The target is a bacterial protein annotated as a polysaccharide deacetylase with a DUF3473 domain. The site is a patch of helices, strands and loops rich in aromatic side chains, with charged residues among them.

Target sequence: MLNALSFDIEDWFQVENLKGAIAADSWDTCDLRVVNNTRKILDLLRRHQTRATFFILGWVAERCPDLVREIADAGHEIASHGYGHELVYTQTPEEFRRDLRRSKEILEGLTGMAVRGYRAPSFSVNPETPWALDVLVDEGFTYDSSVFPTSFHDRYGFSGSSLSPFRFDNGLVEVPLSTVRFGGKNIPAAGGGYFRLFPYPFFRYLAKRINGEGRALVFYLHPWELDPEQPRIPIRHDYRFRHYVNLCKTGRRLDRLLGDFRFGAMGELVARVGGKVAEA

Starting minibinder, 94 residues: DRDRSDRDALDREFLDLFVQMFRVFFRYFDGDDDDDDDDDDEERFRRLLRRFHRKVFAFLRRPDNGPLRAVDNPFDDLSPEERRRFDRFPRFWI

Predicted structure:
């Protein structure tokens, strides 16, 4: 089965974990590591002859245009991660529209490729901002991958029956991040911190279970998750442990994952959707 | 039936250990109570994680590892506060 592989291209200083210590207006003084870390990913994908989707933060694209061109030239899908890592539910519809336009114009201008996909910073699309789905369609996006069905949600079809891609009333396709129902709960199996927390054999078991249920695995990581040498910031213990745990193991685990499963870009999943309408 | 019962017991052990890791994790991050214990909580969490890994390897060696039955679900033992924190736990790791 072909699974979907994606990377959210942001740097170590742009994450919610560190917002209490690093203000957005100081990012230009931070040690920029996203380029080298993303190139490690590109090398790994080339070795596995694998295509992926790259959800690229506009802030990064603007400052690292050569990286964006390298990703596109390698044949990967270019998608938007917004401009400035702004949470969708903290914005007005007009602010969100400007953020989307800015990121999309930068990415399309650098690559000449259409940007069709969106993934919100910190998965910040939720039922309290239903207008965000309409803004996405208005701005020319055809799919979203911001839903992580870790709990029961009524408004966007986040129930167990919505673990596969589906279509909203406005035509937008949702590609949820992968979970497995285990003991009556949805256990995350989509990468990120759980990929670092779980032993790889357990993650592989969850991924095999997803495929055995006839579902594609939708997997994500960030370049900084492959970087054990990133600066270590004095922050709250919970954020510190979450951010820094097992960074040294990510690269080898990703290499194993790409050997154990077949992956491609989001486009194939989106193309297959005859999806269920989400409720208003 | 013995094999199915053994699977159910092993799946329960996975969930029990996951809930224990979750409880230690949230005590570690509930810093309002005692911030002097931060290193001890991290070490406890890592010990629980190593035990979880051993259970994972035992589970994976079994010939049939079908889905857990929900009849005896340790998630149901969570307090209301733990449930609220547990519902945020998946998001916390992203």
């Amino acid at each position: 089965m072909l699974n979907a592989l994606s990377f959210d291209i942001e740097d170590w200083f742009q994450v919610e974990n560190l917002k209490g210590a690093i203000a957005a207006d100081s990012w230009d003084t931070c040690d920029l590591r996203v380029v080298n870390n993303t190139r490690k990913i590109l090398d790994l994908l080339r070795r596995h002859q694998t295509r992926a989707t790259f959800f690229i933060l506009g802030w990064v694209a603007e400052r690292c245009p050569d990286l964006v061109r390298e990703i596109a030239d390698a044949g990967h899908e270019i998608a938007s991660h917004g401009y400035g890592h702004e949470l969708v539910y903290t914005q007005t519809p007009e602010e969100f529209r400007r953020d989307l336009r800015r990121s999309k114009e930068i990415l399309e201008g650098l690559t000449g490729m259409a940007v069709r996909g969106y993934r919100a910073p910190s998965f910040s699309v939720n039922p309290e901002t239903p207008w965000a789905l309409d803004v996405l369609v208005d701005e020319g996006f055809t799919y979203d991958s911001s839903v992580f069905p870790t709990s029961f949600h009524d408004r966007y079809g986040f129930s167990g029956s919505s673990l596969s891609p589906f279509r909203f009333d406005n035509g937008l396709v949702e590609v949820p991040l992968s979970t497995v129902r285990f003991g009556g709960k949805n256990i995350p199996a989509a990468g990120g911190g759980y990929f670092r927390l779980f032993p790889y054999p357990f993650f592989r078991y969850l991924a095999k279970r997803i495929n055995g249920e006839g579902r594609a695995l939708v997997f994500y990581l960030h370049p900084w998750e492959l970087d054990p040498e990133q600066p270590r910031i004095p922050i709250r213990h919970d954020y510190r442990f979450r951010h820094y745990v097992n960074l040294c193991k990510t690269g080898r685990r990703l290499d194993r994952l790409l050997g154990d499963f077949r992956f491609g870009a989001m486009g194939e999943l989106v193309a297959r959707v005859g999806g269920k309408v989400a409720e208003a | 039936d013995r094999d199915r019962s053994d699977r159910d017991a092993l799946d329960r052990e996975f969930l029990d250990l996951f809930v224990q890791m979750f409880r230690v994790f949230f005590r570690y991050f509930d810093g309002d109570d005692d911030d002097d214990d931060d290193d001890d909580d991290e070490e406890r969490f890592r010990r629980l994680l190593r035990r979880f890994h051993r259970k994972v390897f035992a589970f994976l060696r079994r010939p049939d590892n079908g889905p857990l039955r929900a009849v005896d679900n340790p998630f149901d033992d969570l307090s209301p506060e733990e449930r609220r924190r547990f519902d945020r736990f998946p998001r916390f790791w992203i």

All structures and binding outcomes here are computed, not measured. Each mutant is made from the best design so far, the current lead, and compared with it. Swaps are always in the binder.

## Position 41

With arginine in place of Asp41, predicted binding is better than that of the starting design. The start has no reliable placement on the target, whereas Arg41, in the second helix, grazes the target's His237. So light a touch hardly explains the gain, though trading a charge in this acidic stretch may help. Arg41 stays.

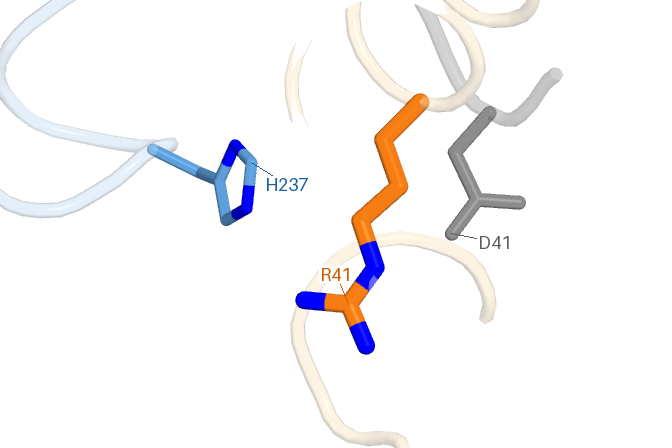
Arginine in place of Asp41 near His237, with the old side chain gray, the new one orange and target residues blue. Throughout, dashed lines are the polar contacts of just the one model drawn; the description keeps to bonds found in a majority of the models.

## Positions 28 and 45

When glutamate goes in place of Tyr28 and methionine in place of Phe45, the hold on the target should strengthen. Position 28, in the first helix, makes no consistent contact either way. Met45, in the second, rests against the target's Phe241 as the phenylalanine did, and binder Pro90 gains contact with target Thr150. Flexible methionine may fit better, but neither swap can be credited alone. Both carry forward.

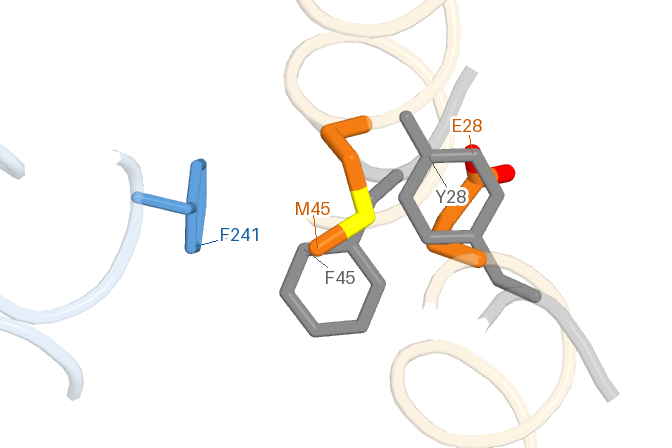
Methionine in place of Phe45, from the mutant that also carries Glu28, beside the target's Phe241.

## Positions 42 and 94

Tryptophan in place of Glu42 and arginine in place of Ile94, versus the current lead: far weaker predicted binding. The binder loses any dependable placement. Glu42 only brushes the target's Arg240, but Ile94, the last residue of the chain, nestles among the target's Phe123, Phe148, Pro188 and Tyr194. Putting a charge into that greasy pocket is the likelier culprit. The pair is dropped.

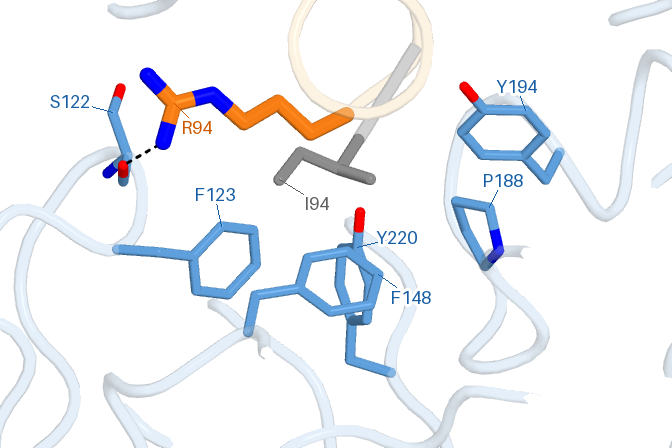
Arginine in place of Ile94, with the target's Phe123, Phe148, Pro188 and Tyr194.

## Positions 45, 89 and 94

Carrying arginine in place of Met45, leucine in place of Phe89 and methionine in place of Ile94, the binder is predicted to bind less well than the current lead. Arg45 still meets the target's Phe241 and adds a hydrogen bond to His237, while Leu89 keeps a backbone hydrogen bond to Tyr194. Met94 leaves Pro188 and Tyr194, touching Ser122, Phe123 and Phe148.

Elsewhere, despite some new contacts, the binder's Leu15, Phe18 and His53 let go of the target's Lys185, Tyr194 and Leu197, respectively. All three swaps are discarded.

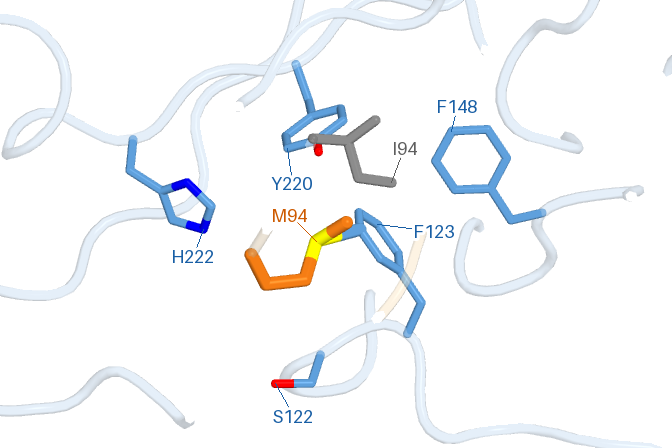
Methionine in place of Ile94 near the target's Ser122, Phe123 and Phe148, with the old binder laid onto the new pose.

## Positions 15 and 18

The modelled effect of glutamine in place of Leu15 and isoleucine in place of Phe18 is a large drop in binding. In the lead's first helix, Leu15 lies against the target's Phe182 and Lys185, and Phe18 reaches Ile187, Tyr194 and Phe198. The mutant has no trustworthy pose, perhaps because a polar amide and a shorter side chain cover this largely hydrophobic surface poorly. The lead stands.

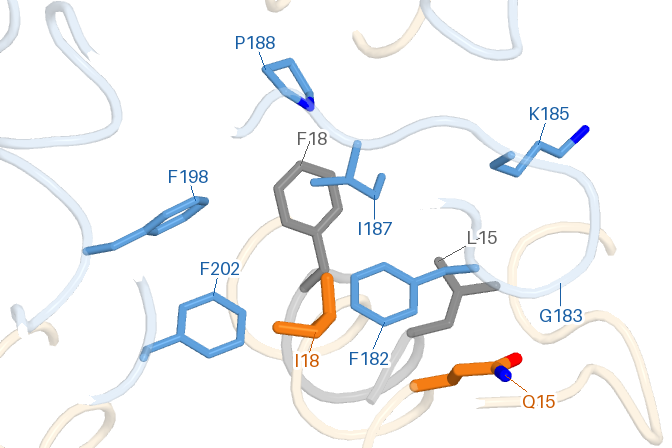
Glutamine in place of Leu15 and isoleucine in place of Phe18, with the target's Phe182, Lys185, Ile187 and Phe198.

## Positions 18 and 57

With valine in place of Phe18 and isoleucine in place of Phe57, the complex is predicted to be much less stable. Again no convincing placement emerges. Phe57, in the second helix, normally covers the target's Pro199 and Pro201, and flat aromatic rings stack well on prolines. Both mutants that shrink Phe18 suffer, which suggests its reach matters, although each includes another swap. Both phenylalanines remain.

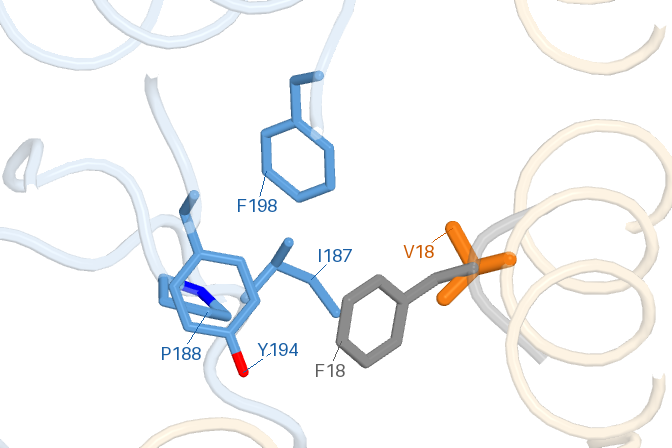
Valine in place of Phe18, with the target's Ile187, Pro188, Tyr194 and Phe198.

## Position 45

Predicted binding with arginine in place of Met45, this time alone, is worse than that of the current lead. Arg45 still touches the target's Phe241, but the pose shifts. Binder Arg41 and Trp93 gain contacts, while Leu15, Phe18 and His53 lose the same ones as in the earlier Arg45 mutant. This swap could therefore account for those earlier losses, and an uncharged neighbor seems to suit Phe241 better. Met45 stays.

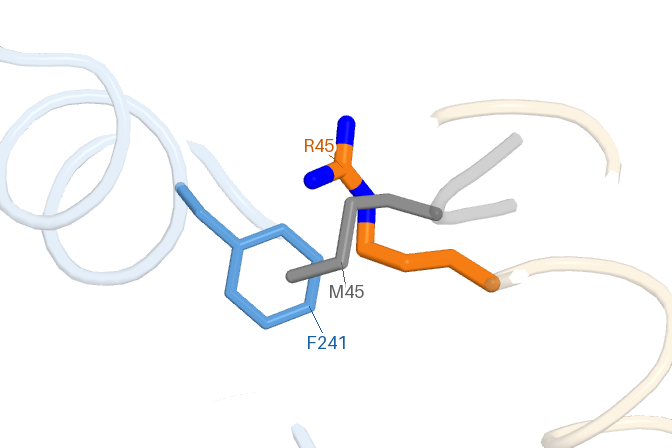
Arginine in place of Met45 beside the target's Phe241.

## Positions 42, 46 and 90

When tryptophan goes in place of Glu42, glutamate in place of Arg46 and isoleucine in place of Pro90, binding is expected to strengthen. Where Glu42 merely skimmed the target's Arg240, the broad ring of Trp42 spreads across Arg240, Phe241, Tyr244 and Val245. Glu46 reaches Phe241, whereas Arg46 had no lasting partner. Ile90, in the third helix, keeps the proline's contacts with Thr150, Pro188 and Tyr194.

Binder Asp39 also gains a salt bridge to target Arg240, and binder Arg91 and Trp93 add hydrogen bonds, though Met21 leaves target Phe198. The trio becomes the current lead.

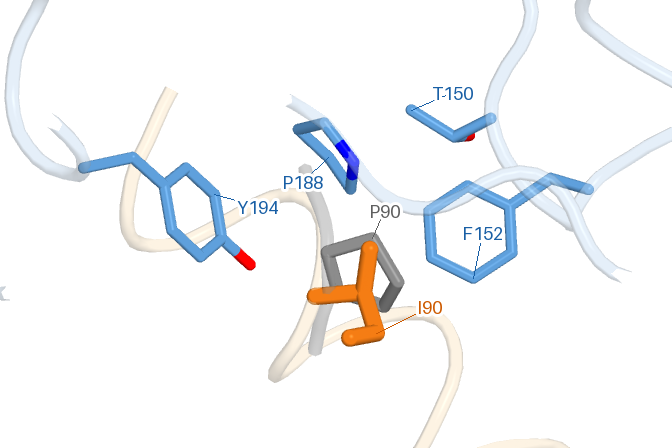
Isoleucine in place of Pro90, with the target's Thr150, Pro188 and Tyr194.

## Positions 10 and 42

Phenylalanine in place of Leu10 and arginine in place of Trp42, against the current lead: weaker in the prediction. Phe10, in the first helix, expands a faint touch on the target's Tyr205 into contact with Phe182, Phe202 and Tyr205. Arg42, however, only grazes Phe241, and the salt bridge from binder Asp39 to target Arg240 disappears, as does Glu46's contact. Losing the tryptophan's coverage probably outweighs the new ring, and neither swap is kept.

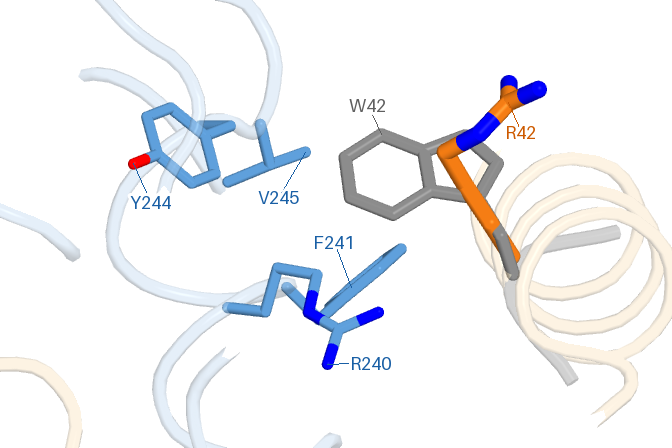
Arginine in place of Trp42, with the target's Arg240, Phe241, Tyr244 and Val245.

## Positions 52 and 60

Carrying methionine in place of Phe52 and tyrosine in place of Leu60, both in the second helix, the binder is severely impaired in predicted binding. Met52 trades the target's Phe198 for Pro199. Leu60 fits against Pro201, Phe202 and Tyr205, but Tyr60 just brushes Tyr205, so it may be too bulky for that spot. New hydrogen bonds form elsewhere, yet binder Asp39, Glu46 and Phe57 all lose contacts. The lead is unchanged.

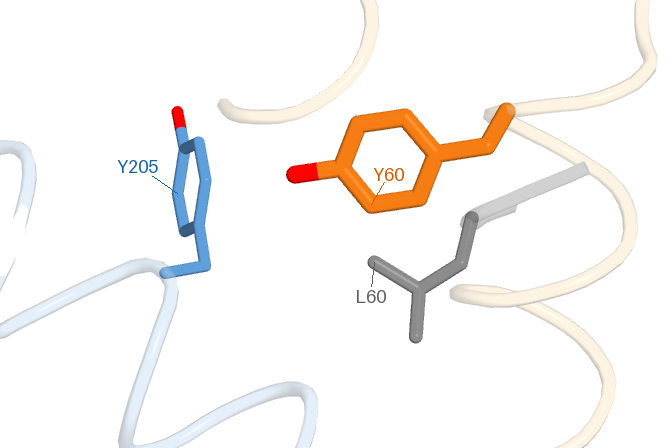
Tyrosine in place of Leu60 near the target's Tyr205, with the old binder laid onto the new pose.

## Position 94

The computed effect of arginine in place of Ile94, now by itself, is a steep fall in binding. Arg94 still touches the target's Phe123 and Phe148 but gives up Pro188, Tyr194 and a backbone hydrogen bond to Arg242. Binder Glu46, Phe52 and Phe59 lose contacts too. This supports the earlier suspicion that the pocket tolerates a charged side chain poorly. Ile94 is retained.

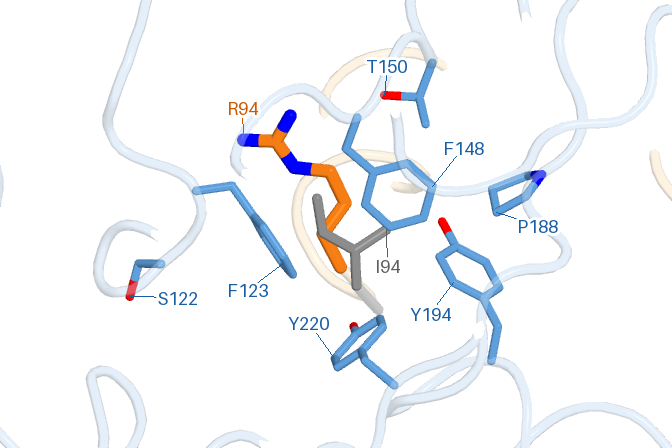
Arginine in place of Ile94, with the target's Phe123, Phe148, Pro188 and Tyr194.

## Positions 29, 38 and 75

With arginine in place of Phe29, proline in place of Asp38 and tyrosine in place of Phe75, the modelled complex is more stable. Arg29, in the first helix, turns a simple contact with the target's Asp238 into a salt bridge, despite the like charge of Arg236 nearby. Pro38, in the second, exchanges contacts with His237 for a backbone hydrogen bond to Arg240. Tyr75, in a loop, stays against Lys185 and adds a hydrogen bond. Better polar pairing plausibly explains the gain, and all three are adopted.

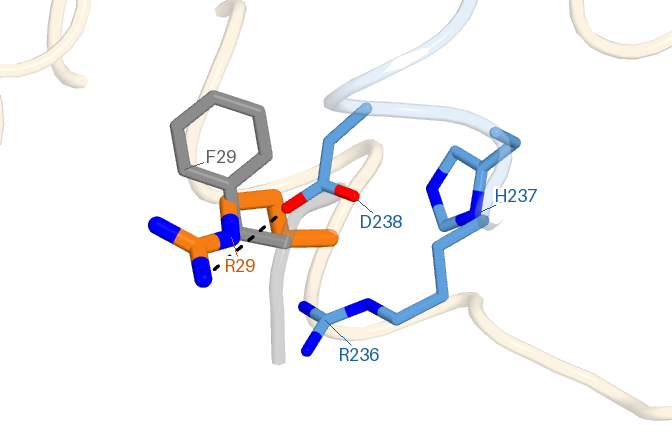
Arginine in place of Phe29, with the target's Arg236, His237 and Asp238.

## Positions 75 and 94

Predicted binding with lysine in place of Tyr75 and phenylalanine in place of Ile94 is far worse than that of the current lead. Lys75 abandons the target's Lys185, as like charges might. Phe94 occupies the pocket, adding Phe123 and moving its backbone hydrogen bond from Tyr220 to Arg242. But neighboring binder residues Arg91 and Trp93 lose hydrogen bonds to the target's Phe148, Thr150 and Tyr194, so the larger ring may displace the tail. Both swaps are set aside.

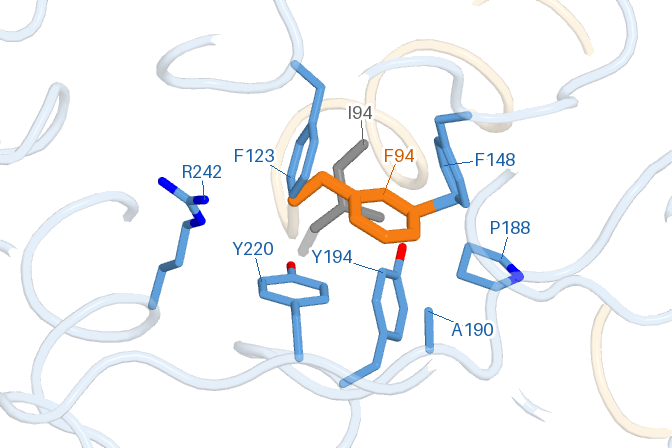
Phenylalanine in place of Ile94, with the target's Phe123, Phe148, Tyr194, Tyr220 and Arg242.

## Positions 15, 21 and 39

When isoleucine goes in place of Leu15, lysine in place of Met21 and asparagine in place of Asp39, binding should weaken sharply. No credible pose remains. In the lead, Leu15 touches the target's Phe182, Gly183 and Lys185, Met21 touches Leu197, and Asp39 pairs with Arg240. The altered branching, the charge beside a leucine or the missing salt bridge could each be responsible. None carries forward.

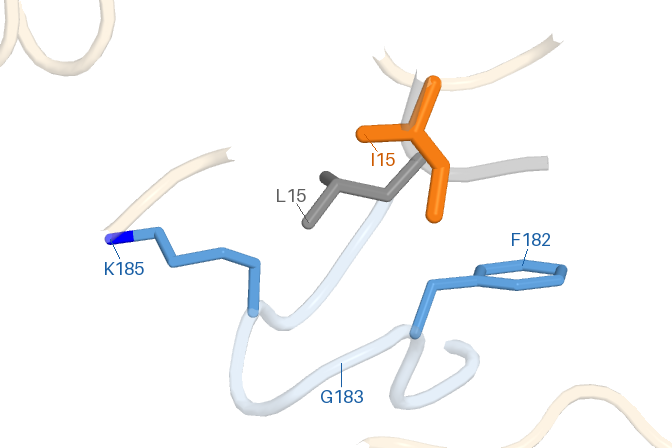
Isoleucine in place of Leu15 near the target's Phe182, Gly183 and Lys185, with the mutant laid onto the earlier pose.

## Positions 32 and 59

Tryptophan in place of Asp32 and tryptophan in place of Phe59, versus the current lead: stronger predicted binding. Trp32, in a loop, lies against the target's His237 as the aspartate did. Phe59 has no persistent contact in the lead, whereas Trp59 reaches from the second helix to the target's Phe182, Phe202 and Tyr205. That aromatic cluster is a plausible source of the gain, even as binder Phe18 loses target Phe198, though the swaps are not tested separately. Both are kept.

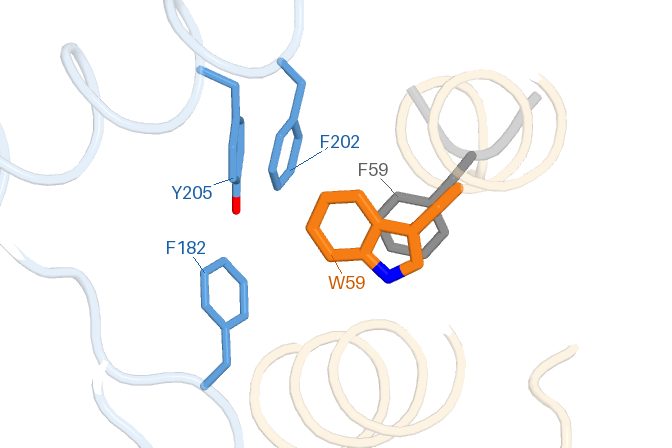
Tryptophan in place of Phe59, with the target's Phe182, Phe202 and Tyr205.

## What this target wants

This last mutant is the best overall, with a confidently modelled interface and far better predicted binding than the start.

Final sequence: DRDRSDRDALDREFLDLFVQMFRVFFRERDGWDDDDDPDDRWERMERLLRRFHRKVFAWLRRPDNGPLRAVDNPYDDLSPEERRRFDRFIRFWI

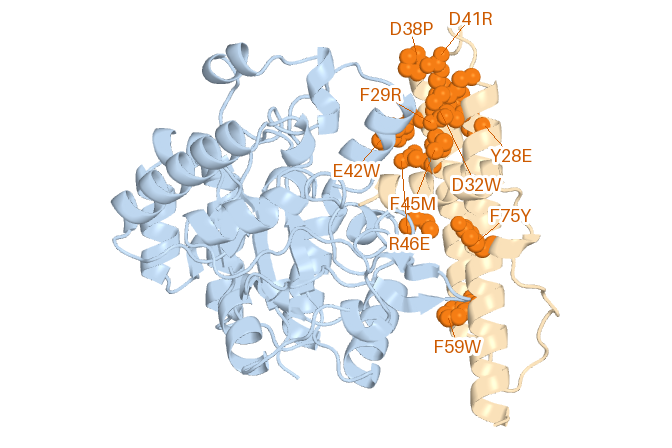
The final complex, with the target pale blue, the binder pale orange and side chains that differ from the start as orange spheres.

The predictions favor a hydrophobic center. The binder's Leu15 and Phe18 cover the target's surface around Lys185, Ile187 and Tyr194, while Phe52, Phe57, Trp59 and Leu60 line the stretch from Phe198 to Tyr205. Around the target's Phe241, they favor a broad ring at binder position 42 and uncharged methionine at 45. At the tail, binder residues 90 to 93 supply hydrogen bonds, and isoleucine at 94 suits the pocket by the target's Phe148, Pro188 and Tyr194.

At the edges, the favored designs match charges, pairing binder Arg29 with target Asp238 and binder Asp39 with target Arg240, and keep tyrosine at 75 against the target's Lys185.

The clearest thing to avoid is arginine at 45 or 94, each of which lowers predicted binding on its own. Evidence from combined swaps also argues against shrinking Phe18, replacing Leu15 or Trp42, enlarging Leu60 or Ile94, and facing the target's Lys185 with another lysine.